# Editing a minibinder against a cupin domain protein

The target is an (S)-ureidoglycine aminohydrolase cupin domain-containing protein from Pseudomonadota.

Target sequence: MSARYVKPLSTDGVLAGVAGGTPQEILLSGSGSTVTWPFLSAANGSVSCGIWESAPFSKFKTHPDEMEFCYVIEGTVKLTDKAGNCSTFQAGDAFIVEPGFDGIWESVTAVRKYFVIAKCEPAA

Starting binder sequence: NEDEEVFDEDDTPEELRKKEKIYKNKIKSVLQKLKKKEAQGKEGSKSGKALQKELARLLRQMSRIREAMAKNQ

Predicted structure:
């Protein structure tokens, strides 16, 4: 067994990631095409980590029982919650989406990010 | 009229889906208008702020619609 305890988060020299999409029910603009490089899936899928890319697009984003850490590698992301608060993040920025977030994710440009998503206790 | 009266508690799953589509389309329209304001550097103008307020209102109503849809599954 050749388990590795330390993994680089990099797509250099890695095959193309896993192509994905955005369900039409939550897609608001753009194609919703995505690519994901999953680097970790642990705890029966309760924790996932990797690299994600999208073309410009927007969607509903709802996290009733998950937290998400994002670090923006490239591009610009805008998040709008249902109270009307807008937050914009660019390459080099990191942010957390807490459980209970309900609003809009916008990739204002093509976006590349590191992410960690973990199941949490649901917000009340 | 109260902004919170977006749907009837007796709505069928089909009626809820129709309302969801209507509100999704309203949200898409406001987002397109906001995108134009941002391209002009006018997101902080009176009209840009009014669009942001309308977006928040629509998102609250969509959240209520989707909660009702999930309750009926």

All structures and binding effects here are model predictions, and experiments might show something different.

## Binder position 66 and the target backbone

The first candidate, R66Y, is expected to be a much weaker binder than the starting sequence. Binder R66 hydrogen-bonds to the backbone of target E25 and rests against target F60, whereas the tyrosine variant cannot be placed reliably on the target. A rigid ring may be a poor substitute for arginine's flexible chain and charged tip. The start remains the parent sequence, on which further edits are made.

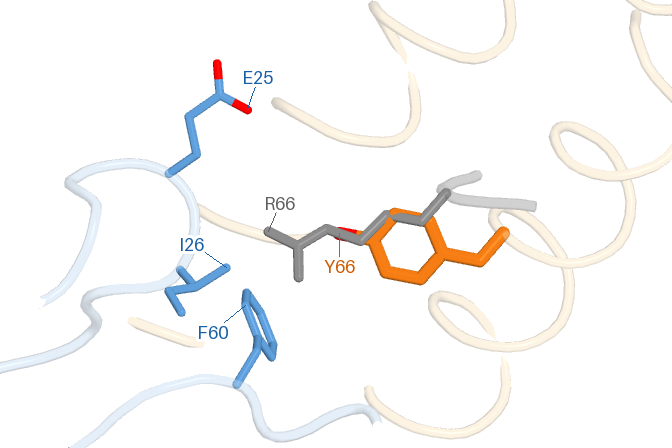
R66Y beside target E25, I26 and F60, with the old side chain gray, the new one orange and target residues blue. Throughout, dashed lines are the polar contacts of just the one model drawn; the text counts only contacts that most of the models share.

## Lysines away from the interface

K37L leaves predicted binding about the same and is not kept. Neither lysine nor leucine makes a lasting target contact here, so the added hydrophobic surface probably has no partner.

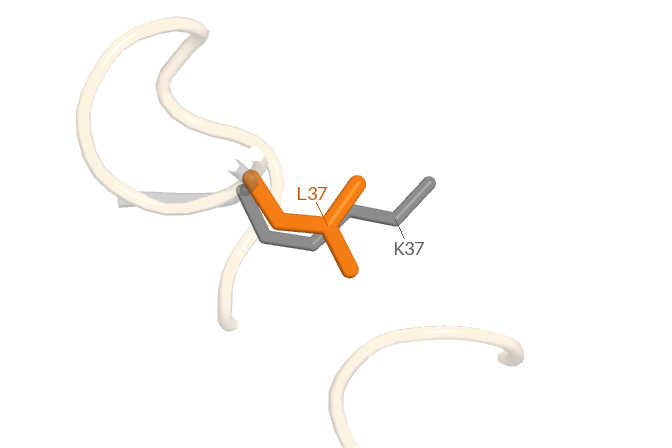
K37L, with no target residue near enough to draw.

K36A+K46A ranks level with the parent sequence and is set aside. Neither position engages the target before or after, although binder K24 gains a hydrogen bond to the backbone of target E25.

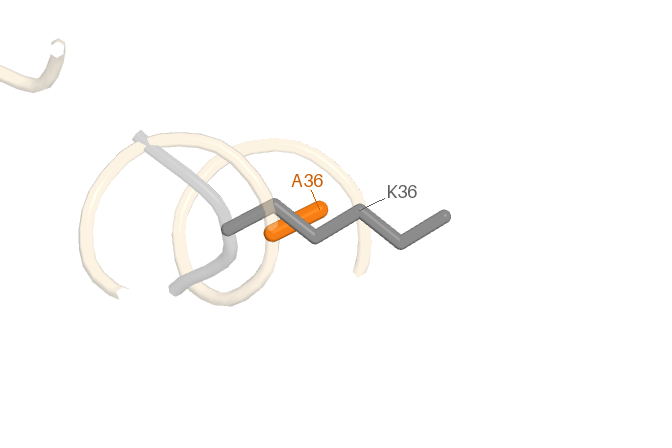
K36A, with no target residue within drawing range.

## The surfaces around target G84 and E25

K21R+Q52M is expected to help, and it becomes the parent sequence. Binder Q52 only grazes target K78, T80, G84 and C86, while M52 settles against target G84 and binder A56 gains contact with target A83. Glycine leaves its backbone exposed, which may suit a flexible, nonpolar methionine. Binder position 21 has no steady contact in either form, but its contribution cannot be separated from that of Q52M.

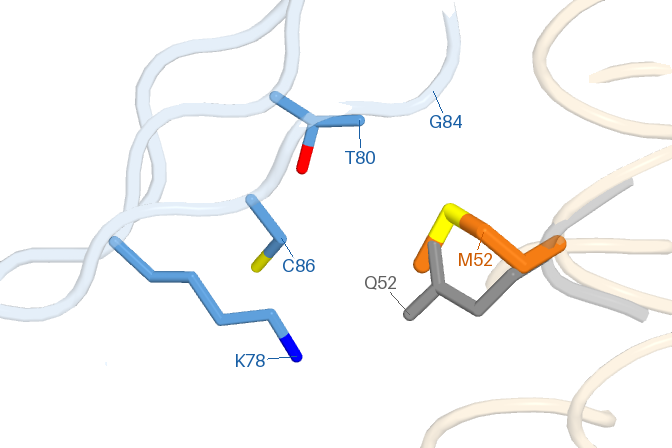
Q52M near target K78, T80, G84 and C86.

With E20Y, predicted binding is stronger, and the edit joins the parent sequence. Binder E20 has no stable partner, but Y20 hydrogen-bonds to the backbone of target E25 and lies against target E25 and F60. Tyrosine probably helps by offering both a packing ring and a hydroxyl, while removing a negative charge near a target glutamate. Elsewhere, binder M52 gains contact with target C86, and binder R66 with target T62.

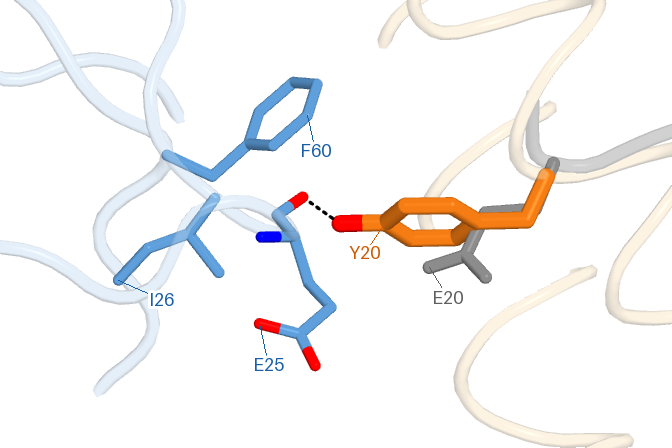
E20Y near target E25, I26 and F60.

A56L+R66F ranks far worse and is dropped. Binder A56 now only brushes target K82, A83 and G84, and leucine packs against the last of these. Binder R66, however, now has a salt bridge to target D102 along with its target T62 contact, and phenylalanine keeps neither. Binder M52, L59 and S63 also lose contacts. The missing salt bridge is a plausible cause, though either edit could contribute.

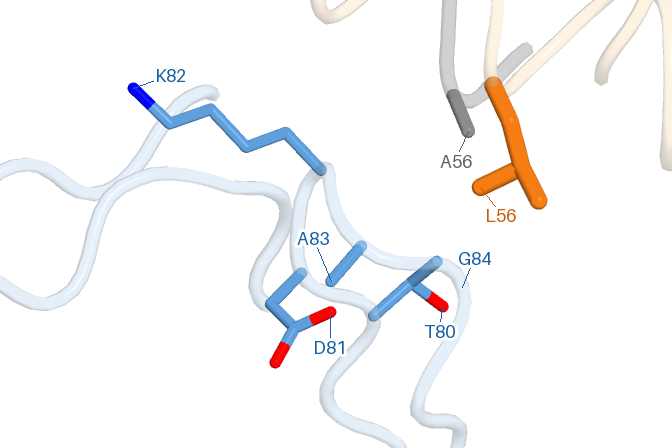
A56L beside target T80, D81, K82, A83 and G84.

## In and around the patch of target L28, F60 and I104

K24G+L31I is expected to hurt and is not retained. Binder K24 hydrogen-bonds to the backbone of target Q24 and L27 and leans on target F60; glycine, with no side chain, keeps only glancing contacts. Binder I31 still meets target L28 but loses leucine's contact with target I104. Either loss could explain the result.

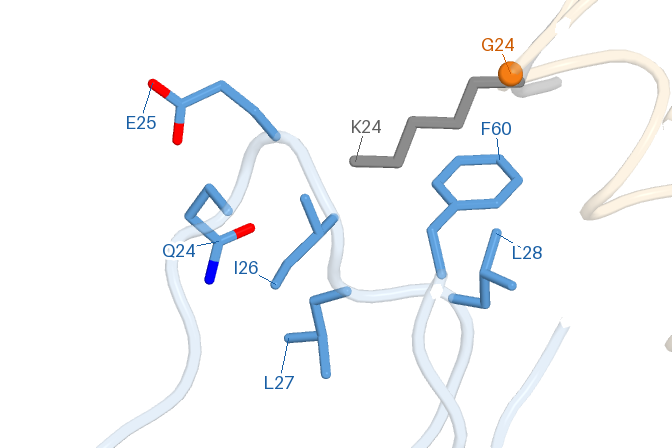
K24G with target Q24 through L28 and F60.

K24W makes little difference to predicted binding, so lysine stays. Tryptophan preserves the bond to the target L27 backbone and the contact with target F60, but not the bond to target Q24. Binder I27 gains contact with target L28 as binder Y20 loses target F60, changes that may offset each other.

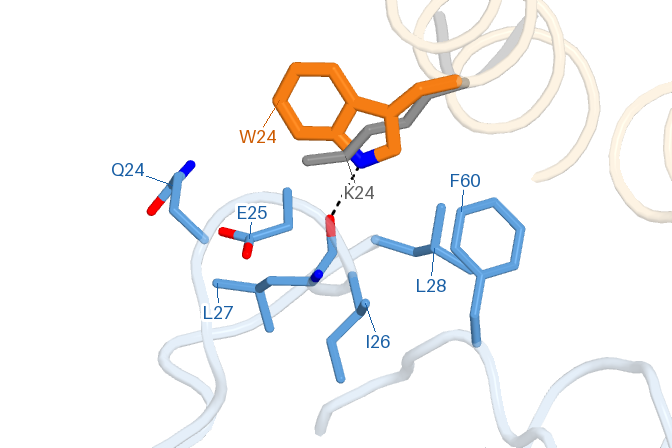
K24W with target Q24 through L28 and F60.

K28M+L59I ranks about the same as the parent sequence, which stands. Methionine lies against target L28 just as lysine does, suggesting that this contact depends on nonpolar chain length more than charge. Binder I59 keeps target K82 and I104 but no longer reaches target F60. Binder I27 picks up target L28, while binder S63 loses its hydrogen bond to target K82.

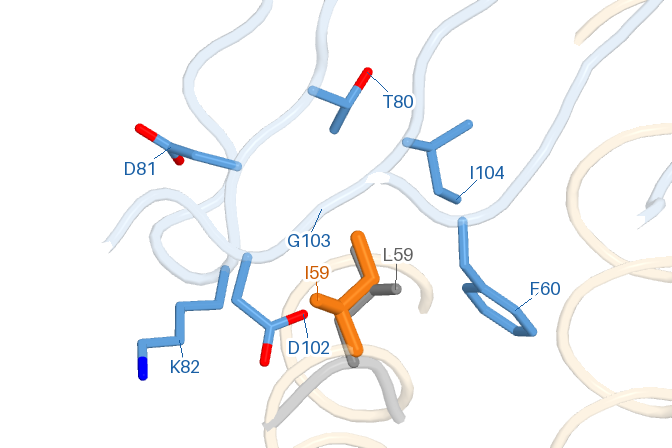
L59I among target F60, T80 through K82, and D102 through I104.

With I27R, predicted binding is far weaker, and the edit is rejected. Binder I27 sits against target F60, whereas the arginine variant has no dependable bound arrangement. A long, charged side chain is probably hard to bury in this hydrophobic patch.

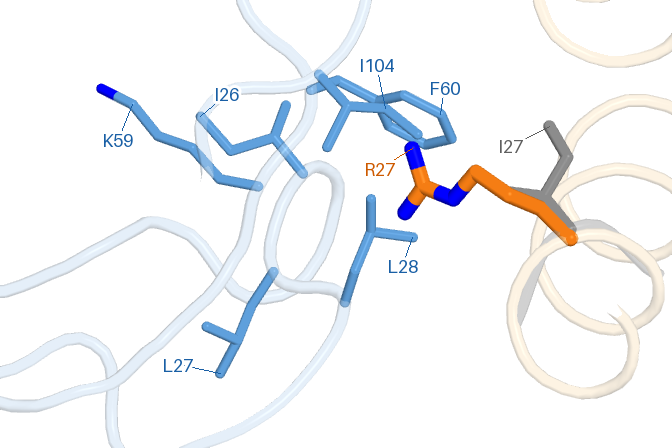
I27R overlaid on the parent sequence's pose, near target I26, L27, L28, K59, F60 and I104.

I27Y+R66H is expected to hurt greatly and is discarded. It replaces both the isoleucine touching target F60 and the arginine paired with target D102, and no convincing complex emerges. Tyrosine may be too bulky and histidine too short and weakly charged, but their effects cannot be separated.

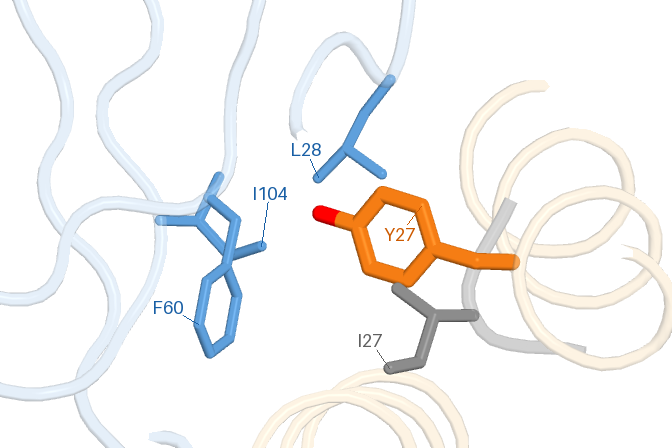
I27Y near target L28, F60 and I104.

R66F alone ranks far worse, so arginine stays. The ring packs against target F60 and T62 but cannot form the salt bridge to target D102, and binder M52 loses target C86. Nonpolar packing apparently does not replace the charge pair. This edit could therefore be enough to explain the result for A56L+R66F.

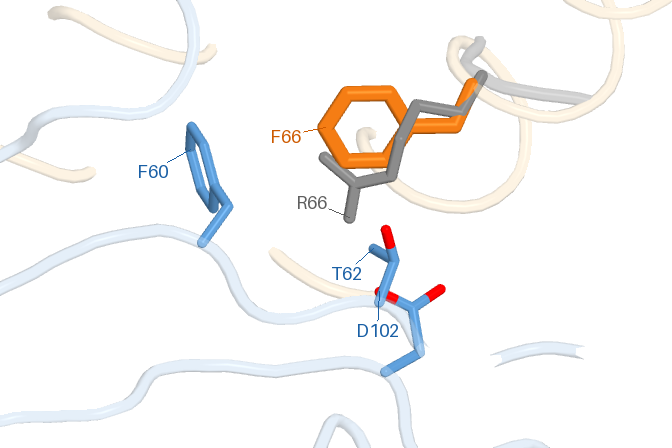
R66F near target F60, T62 and D102.

## Outlying binder positions and the contact with target L28

K46A by itself leaves the ranking essentially unchanged and is not adopted. Neither side chain holds a target contact, in agreement with the earlier paired alanine edits.

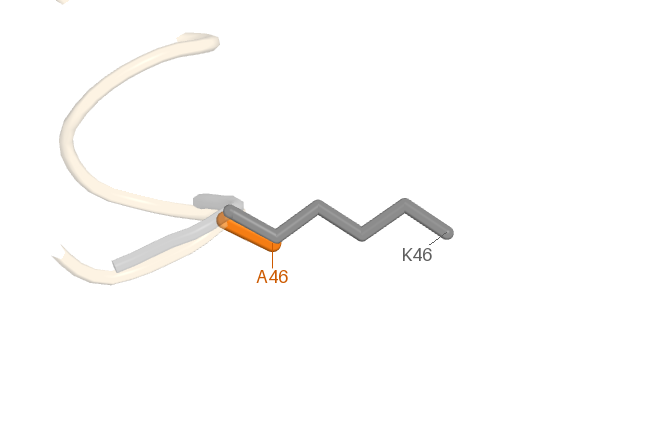
K46A, with no target residue close enough to show.

K28L+L31F is expected to bind about as well as the parent sequence and is not carried forward. Binder L28 maintains the contact with target L28. Binder F31 keeps target I104 but trades target L28 for target S58, while binder Y20 and M52 lose target F60 and C86, respectively. The patch seems to accept a larger hydrophobic group without net benefit.

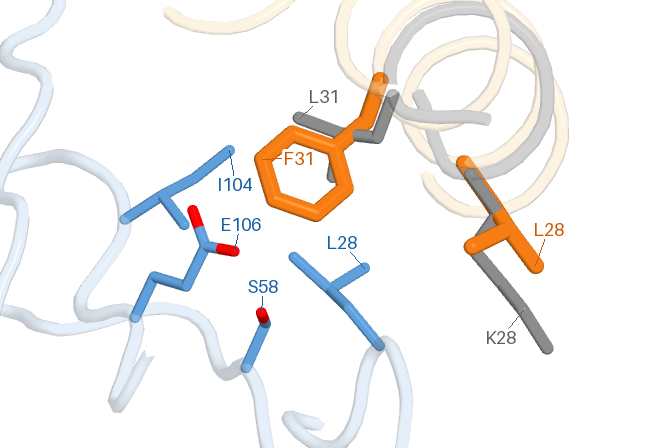
L31F and K28L near target L28, S58, I104 and E106.

D10N is predicted to be neutral, and aspartate stays. This binder loop position has no persistent target contact with or without its charge.

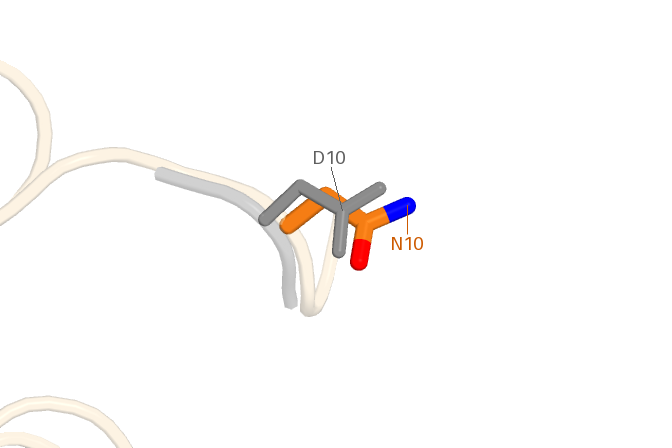
D10N, with no target residue near enough to appear.

## Around the charges of target D102, K78 and E106

L31E+R66H is expected to be a far weaker binder and is dropped. The model cannot settle on a bound position. Glutamate puts a charge where leucine meets target L28 and I104, and histidine replaces the arginine that pairs with target D102. Both changes are plausibly costly.

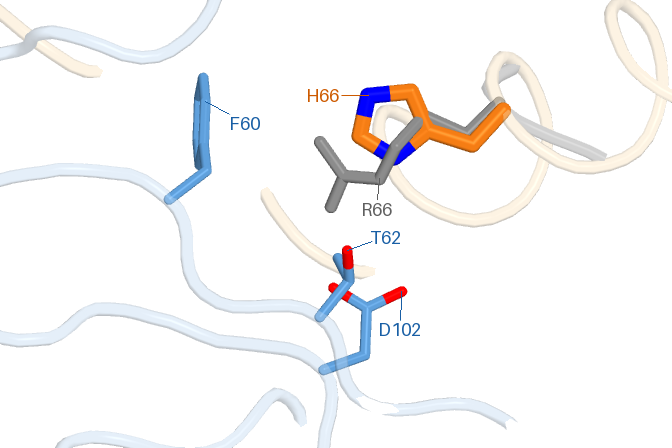
R66H overlaid on the parent sequence's pose, near target F60, T62 and D102.

K24Q+E38K ranks on a par with the parent sequence and is not kept. Glutamine preserves the bonds to the backbone of target Q24 and L27 and packs against target E25 and F60, so a charge seems unnecessary there. Binder K38 loses glutamate's salt bridge to target K78 and only skims target V108. Binder E43 takes over that bridge, which may cushion the loss.

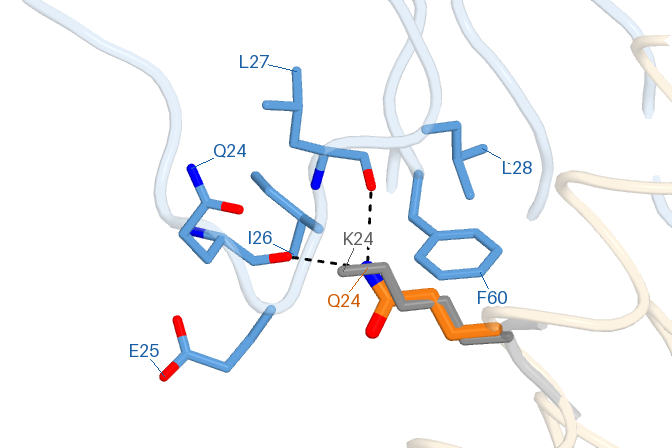
K24Q with target Q24 through L28 and F60.

For K35E+R66W, predicted binding is weaker, so the parent sequence stands. Reversing the charge of binder K35 removes its salt bridge to target E106. Tryptophan covers target F60, T62 and D102 but forms no charge pair. Binder L59 and S63 gain packing and binder M52 loses some. The lost bridges may outweigh the added packing, though neither edit is tested alone.

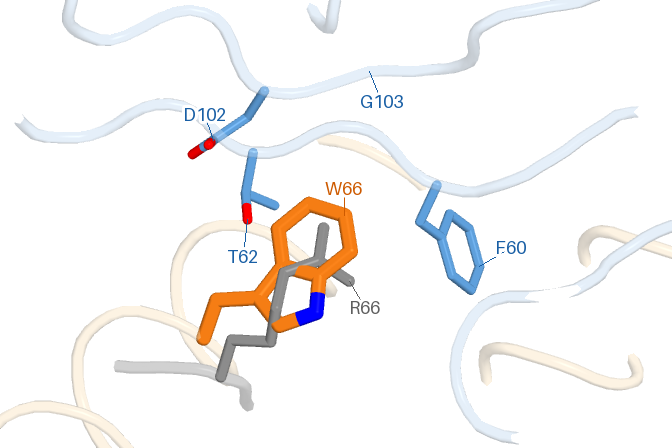
R66W near target F60, T62, D102 and G103.

## What the target wants from a binder

The best design carries E20Y+K21R+Q52M. It ranks far better than the start, and its interface is predicted with confidence.

Final binder sequence: NEDEEVFDEDDTPEELRKKYRIYKNKIKSVLQKLKKKEAQGKEGSKSGKALMKELARLLRQMSRIREAMAKNQ

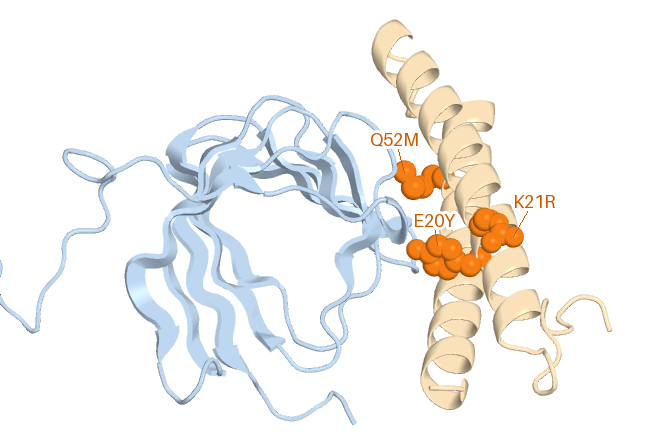
The final complex, with the target pale blue, the binder pale orange and side chains that differ from the start as orange spheres.

The predictions favor a hydrophobic center, with binder I27, L31, L55, L59 and M62 covering target L28, F60 and I104. They also favor tyrosine at binder position 20, reaching target E25 and F60. Methionine at binder position 52 suits target G84 and C86, although its benefit is seen only together with K21R.

Around this center, the predictions prefer arginine at binder position 66, paired with target D102. Binder position 24 appears to need a side chain that hydrogen-bonds to the target L27 backbone and touches target F60, as lysine, glutamine and tryptophan all do. Binder position 28 accepts lysine, methionine or leucine against target L28. Binder K35 and E38 form salt bridges to target E106 and K78, and binder R60 and S63 hydrogen-bond to target K82, though their individual importance is untested.

The predictions argue against aromatic rings at binder position 66 and arginine at 27. Paired edits also cast doubt on tyrosine at 27, glutamate at 31 and glycine at 24. Candidates that change only positions away from the target bring no predicted gain.